Researcher: The starting design is an antibody Fv against the C2 domain of human WWC3.

Target: SNGDPQIHVGLLRDSGSECLLVHVLQLKNPAGLAVKEDCKVHIRVYLPPLDSGTPNTYCSKALEFQVPLVFNEVFRIPVHSSALTLKSLQLYVCSVTPQLQEELLGIAQINLADYDSLSEMQLRWH

Starting design: VH: QVQLVQSGAEVKKPGASVKVSCKASGYTFTDANINWMRQAPGQGLEWMGWINPESGETTYADKFQGRVTFTLDTSISTAYMELSRLRSDDTAVYYCARAAISRIQWLQAFVIWGQGTLVTVSS VL: DVVMTQSPLSLPVTLGQPASISCRSSQSLLQNVSNNDVHWYLQKPGQSPQLLIYLVDSRASGVPDRFSGSGSGTDFTLKISRVEAEDVGVYYCMQYLNGRATFGQGTKLEIK

How does it sit?

Modeller: Every structure and binding effect here is computed rather than measured, and may be mistaken. Binder residues are marked HC or LC, for heavy or light chain, and numbered sequentially along each; unmarked residues are the target's.

CDR-H3 lies along the target strand carrying Leu100 and Glu102, with HC Ile101 hydrogen-bonding backbone to backbone. CDR-L1 reaches Arg44, Cys59 and Glu73, while CDR-L2 meets Lys40, His42 and Lys61.

Researcher: The first mutant has HC p.Val111Ile, LC p.Gln31Glu and LC p.Asp37Asn. HC Val111 rests against Leu100, LC Gln31 grazes Arg76, and LC Asp37 touches Cys59 and forms a salt bridge with Arg44. Which way does binding move?

Modeller: Sharply downward, in the prediction. No reliable pose emerges. Removing the negative charge opposite Arg44 is a plausible cause, but the three mutations cannot be separated.

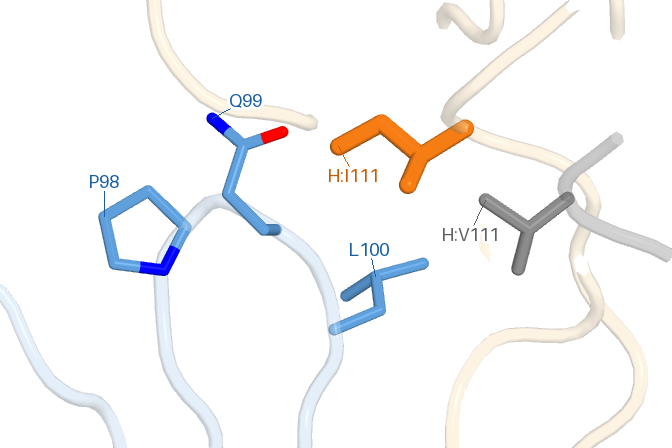
HC p.Val111Ile, with the old side chain gray, the new one orange, and target Pro98, Gln99 and Leu100 blue. Dashes in these pictures mark polar contacts in a single prediction; the text follows the consensus of the predictions, so the two can differ.

Researcher: Take HC p.Trp106Phe with LC p.Gln31Glu. HC Trp106 lies against Arg44 and Thr57, and LC Gln31 brushes Arg76. Does this sacrifice binding strength?

Modeller: No, predicted strength improves greatly, and both mutations enter the template, the best design so far. HC Phe106 contacts Arg44 and Tyr92, and its backbone hydrogen-bonds to Arg44 and Glu102. HC Ile104 gains Leu104, and the HC Leu107 backbone bonds to Glu102. The smaller ring may let the loop settle, although LC Glu31, despite having no lasting contact, could contribute.

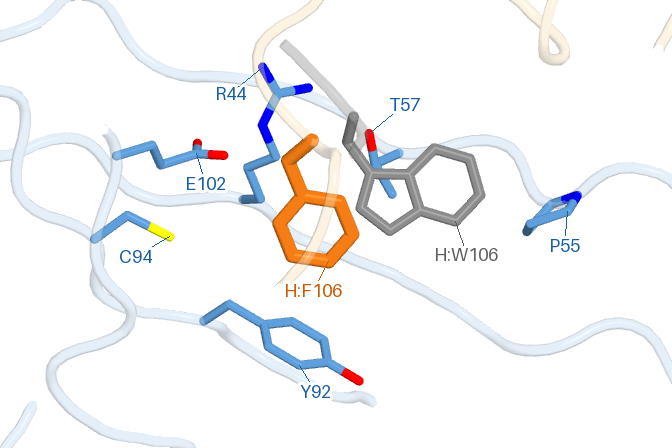
HC p.Trp106Phe beside target Arg44, Thr57, Tyr92 and Glu102.

Researcher: Consider HC p.Phe106Gln, LC p.Val33Gln and LC p.Leu97Thr. HC Phe106 meets Arg44 and Tyr92, LC Val33 meets Arg76, and LC Leu97 has no stable contact. Is this worth pursuing?

Modeller: No, it is predicted to bind far worse. LC Gln33 still touches Arg76, but HC Gln106 keeps only the backbone bond to Arg44, and HC Leu107 loses Val96 and its bond to Glu102. A flexible amide probably replaces the flat ring poorly.

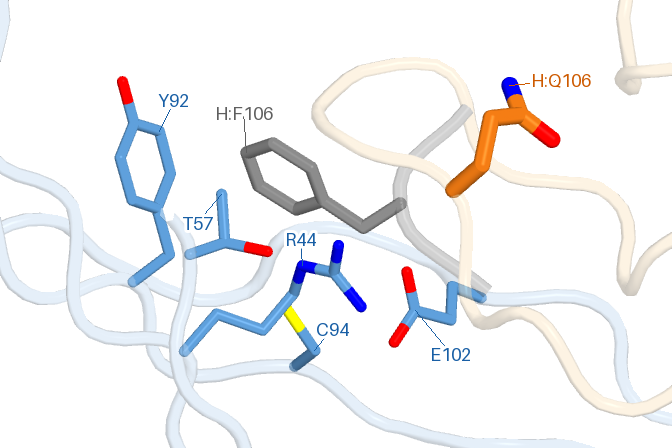
HC p.Phe106Gln beside target Arg44, Tyr92 and Glu102.

Researcher: Now HC p.Ile104Leu, HC p.Phe110Leu and LC p.Ser34Gly. HC Ile104 touches Glu102 and Leu104, HC Phe110 has no regular partner, and LC Ser34 bonds to Val74 and touches Phe75. True or false: binding strengthens.

Modeller: False; modelled binding is essentially unchanged, so the template stays. HC Leu104 contacts Tyr92 and Leu104. LC Gly34 pairs with the Cys59 backbone, but LC Asn36 loses that pairing, and CDR-H3 loses backbone bonds to Glu102. Gains and losses may cancel.

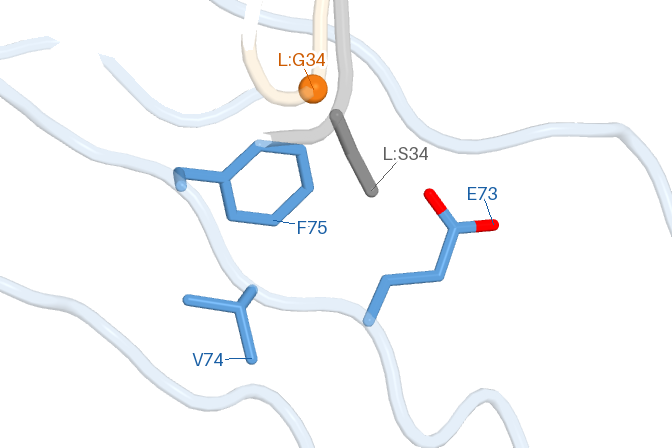
LC p.Ser34Gly beside target Glu73, Val74 and Phe75.

Researcher: What about HC p.Gln105Gly, LC p.Ser34Gly and LC p.Asn35Ser? HC Gln105 skims Glu102, LC Ser34 holds Val74 and Phe75, and LC Asn35 only brushes Thr57, Tyr58 and Cys59. Does this outperform the template?

Modeller: Yes, slightly, by prediction, and all three are carried forward. LC Ser35 now sits against Tyr58 and hydrogen-bonds to the Cys59 backbone, while both glycines make only glancing contact. A flexible neighbor may help the short serine reach that strand.

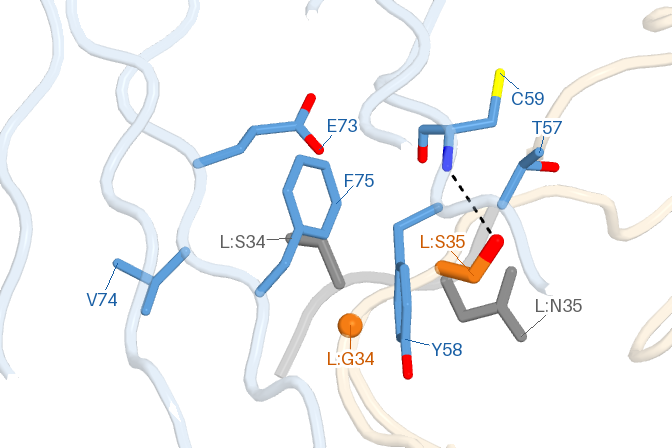
LC p.Ser34Gly and LC p.Asn35Ser beside target Tyr58, Cys59, Val74 and Phe75.

Researcher: Next come HC p.Glu54Lys, HC p.Ser55Asp and HC p.Ile104Thr. Of the old residues, only HC Ile104 has steady contacts, with Glu102 and Leu104. Would binding differ?

Modeller: No, essentially no difference is expected, and none is kept. HC Thr104 touches Tyr92 and hydrogen-bonds to Glu102, and HC Arg103 gains a salt bridge with Glu103. However, HC Ile101 and HC Phe106 lose backbone bonds to Leu100 and Arg44 respectively, suggesting an even trade.

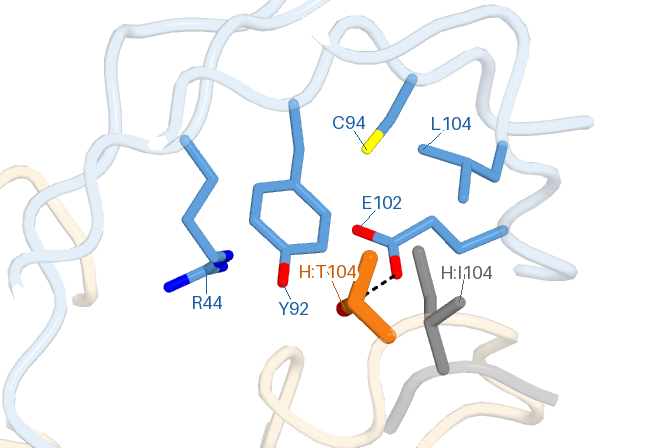
HC p.Ile104Thr beside target Arg44, Tyr92, Glu102 and Leu104.

Researcher: Take HC p.Ala99Ser, LC p.Asn36His and LC p.Val56Thr. HC Ala99 lacks a stable contact, LC Asn36 bonds to Cys59 and Glu73, and LC Val56 leans on Lys61. In which direction does binding shift?

Modeller: Neither, as modelled, so the template stands. LC His36 preserves those bonds and adds one to the Lys61 backbone, but LC Thr56 and LC Gly71 give up interactions with Lys61. Histidine seems able to take over asparagine's polar role.

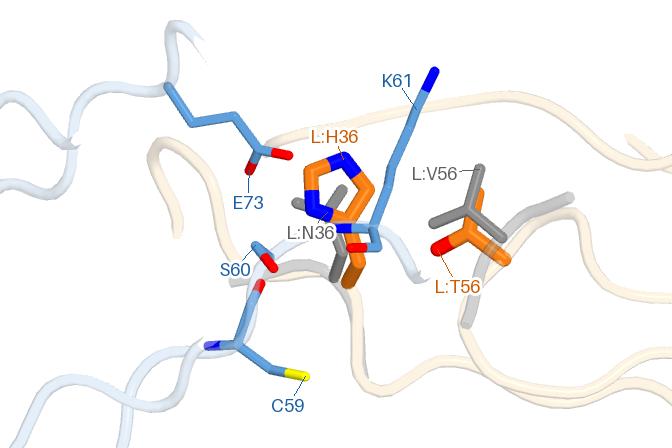
LC p.Asn36His and LC p.Val56Thr beside target Cys59, Lys61 and Glu73.

Researcher: Consider HC p.Phe106Trp with LC p.Ser58Asn. HC Phe106 engages Arg44, Tyr92 and Glu102, and LC Ser58 hydrogen-bonds to Lys40. Is strength sacrificed?

Modeller: Yes, predicted strength falls. LC Asn58 retains the Lys40 bond, and HC Trp106 spreads onto Tyr46, Pro55 and Thr57. Yet HC Ile101 loses its backbone bond to Leu100, and HC Val111 slips off that residue. The larger ring may displace the rest of the loop. Both comparisons favor phenylalanine over tryptophan, though each includes another mutation.

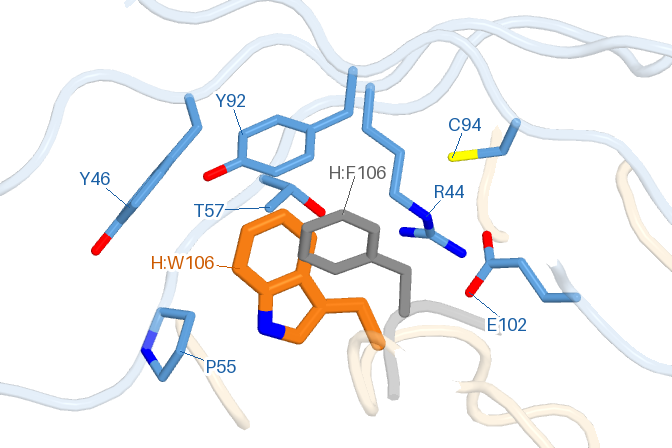
HC p.Phe106Trp beside target Arg44, Tyr46, Pro55, Thr57 and Tyr92.

Researcher: Now HC p.Ile104Thr with LC p.Val33Ile. HC Ile104 touches Glu102 and Leu104, and LC Val33 pairs backbones with Arg76. Is this mutant worth pursuing?

Modeller: Not for binding, which is predicted to stay level. LC Ile33 keeps its pairing and adds packing, while HC Thr104 again finds Tyr92 and Glu102. The same backbone bonds to Leu100 and Arg44 disappear, perhaps offsetting the gains.

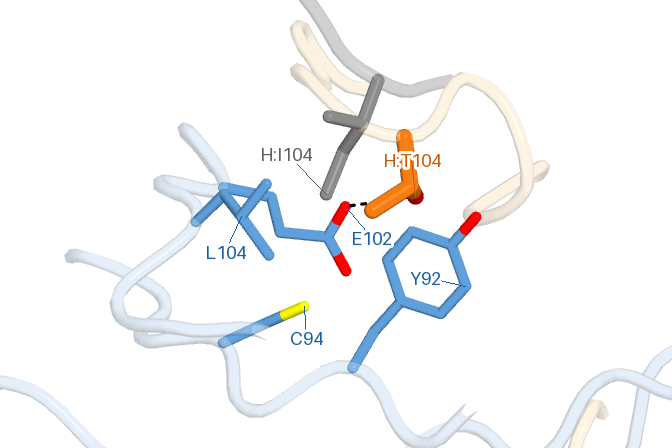
HC p.Ile104Thr beside target Tyr92, Cys94, Glu102 and Leu104.

Researcher: Next are HC p.Leu107Arg, LC p.Asn32His and LC p.Asn98His. HC Leu107 touches Val96 and bonds through its backbone to Glu102, LC Asn32 skims the surface around Tyr58 and Arg76, and LC Asn98 bonds to Asn56. True or false: binding improves.

Modeller: False; computed binding is far weaker, with no trustworthy pose to inspect. A long, charged arginine may fit badly against nonpolar Val96, but either histidine could also be responsible.

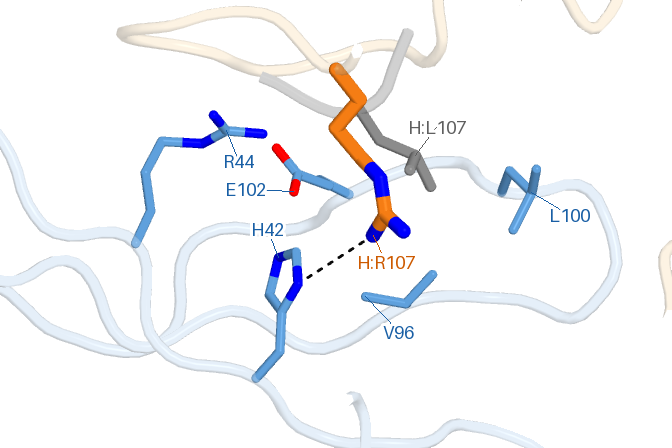
HC p.Leu107Arg beside target Arg44, Val96, Leu100 and Glu102.

Researcher: What about HC p.Ile104Thr, HC p.Ala109Val and HC p.Phe110Leu? HC Ile104 touches Glu102 and Leu104; the other two have no persistent contact. Does this outperform the template?

Modeller: Yes, by a slight predicted margin, and it becomes the template. HC Thr104 touches Tyr92 and bonds to Glu102 through both backbone and side chain, and HC Val109 grazes Leu100. HC Arg103 pairs with the Glu102 backbone, while HC Phe106 gains Tyr46 but loses its backbone bonds. Earlier mutants with this threonine showed no gain, so the benefit may depend on the other mutations shaping the loop.

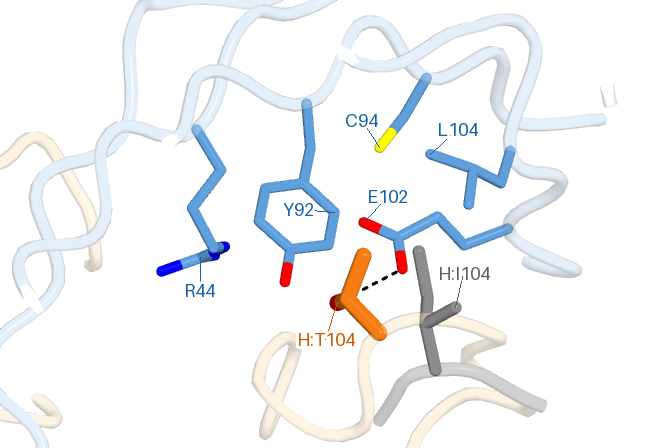
HC p.Ile104Thr beside target Arg44, Tyr92, Glu102 and Leu104.

Researcher: Take HC p.Val111Tyr with LC p.Ser35Val. HC Val111 rests on Leu100, and LC Ser35 touches Tyr58 and bonds to Cys59. Would it bind any differently?

Modeller: Yes, far more weakly, according to the prediction. HC Tyr111 reaches Gln99 and Leu100, but HC Thr104 loses Tyr92 and HC Phe106 loses Tyr46. LC Val35, lacking a hydroxyl, makes no lasting contact. Added bulk and the missing hydrogen bond could both matter.

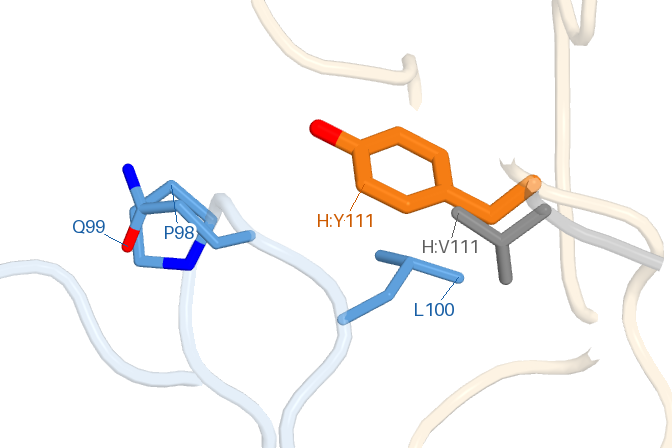
HC p.Val111Tyr beside target Pro98, Gln99 and Leu100.

Researcher: Consider HC p.Ser102Tyr with HC p.Phe106Leu. HC Ser102 hydrogen-bonds to Glu102, and HC Phe106 lies against Arg44, Tyr46 and Thr57. Which way does binding go?

Modeller: Steeply downward, as predicted, and no dependable pose is found. Tyrosine may be too large for serine's place, and leucine lacks a flat face for Arg44, but neither effect is isolated.

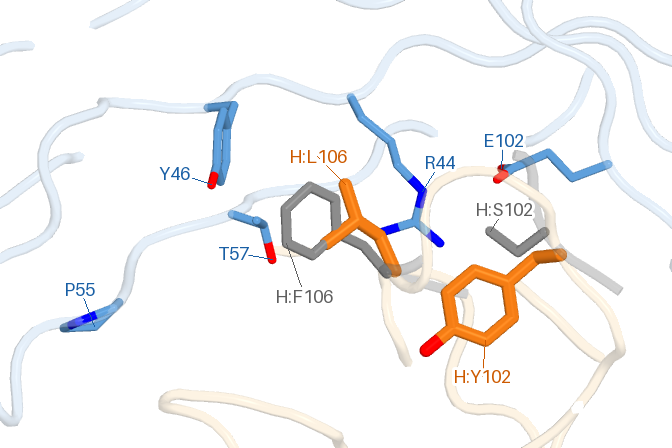
HC p.Phe106Leu and HC p.Ser102Tyr beside target Arg44, Tyr46, Thr57 and Glu102.

Researcher: Now HC p.Thr104Tyr, LC p.Asn32Ser and LC p.Ser58Asp. HC Thr104 engages Tyr92 and Glu102, LC Asn32 brushes Tyr58 and Arg76, and LC Ser58 bonds to Lys40. Does this cost binding strength?

Modeller: Yes, the expected loss is large, even though LC Asp58 forms a salt bridge with Lys40. HC Tyr104 contacts Tyr92 and Leu104 but no longer bonds to Glu102, and HC Arg103 loses its backbone pairing there. The bulky ring may pry the loop off that strand.

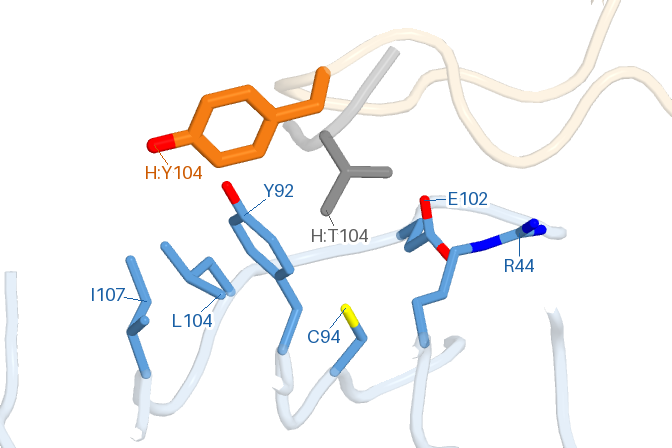
HC p.Thr104Tyr beside target Tyr92, Glu102 and Leu104.

Researcher: Which design comes out best overall?

Modeller: This one: VH: QVQLVQSGAEVKKPGASVKVSCKASGYTFTDANINWMRQAPGQGLEWMGWINPESGETTYADKFQGRVTFTLDTSISTAYMELSRLRSDDTAVYYCARAAISRTGFLQVLVIWGQGTLVTVSS VL: DVVMTQSPLSLPVTLGQPASISCRSSQSLLENVGSNDVHWYLQKPGQSPQLLIYLVDSRASGVPDRFSGSGSGTDFTLKISRVEAEDVGVYYCMQYLNGRATFGQGTKLEIK

It carries HC p.Ile104Thr, p.Gln105Gly, p.Trp106Phe, p.Ala109Val and p.Phe110Leu, plus LC p.Gln31Glu, p.Ser34Gly and p.Asn35Ser. It is predicted to bind far better than the start, with a confidently modelled interface.

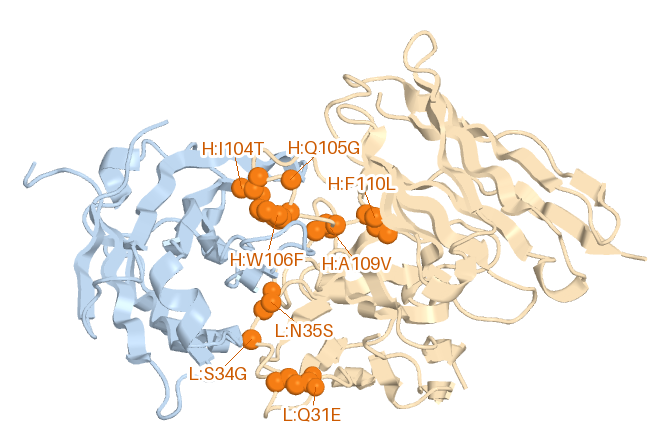
The final complex, with the target pale blue, the binder pale orange, and side chains that differ from the start as orange spheres.

Researcher: What does this target want from a binder?

Modeller: The predictions favor a CDR-H3 that follows the strand from Leu100 to Glu103. HC Ile101 and HC Arg103 pair with its backbone, the latter also forming a salt bridge with Glu103. Small hydroxyl side chains, HC Ser102 and HC Thr104, serve Glu102, while HC Leu107 and HC Val111 supply modest nonpolar packing. HC Phe106 lays a medium-sized aromatic ring against Arg44, Tyr46 and Thr57.

On the light chain, they favor hydrogen bonding from LC Ser35 and LC Asn36 to Cys59, from LC Asn36 to Glu73 and from LC Ser58 to Lys40, with acidic LC Asp37 opposite Arg44.

They discourage tyrosine at HC positions 102, 104 and 111, arginine at HC 107, replacing HC Phe106, and removing the LC Asp37 charge or LC Ser35 hydroxyl. Each warning is an inference from mutants carrying several mutations.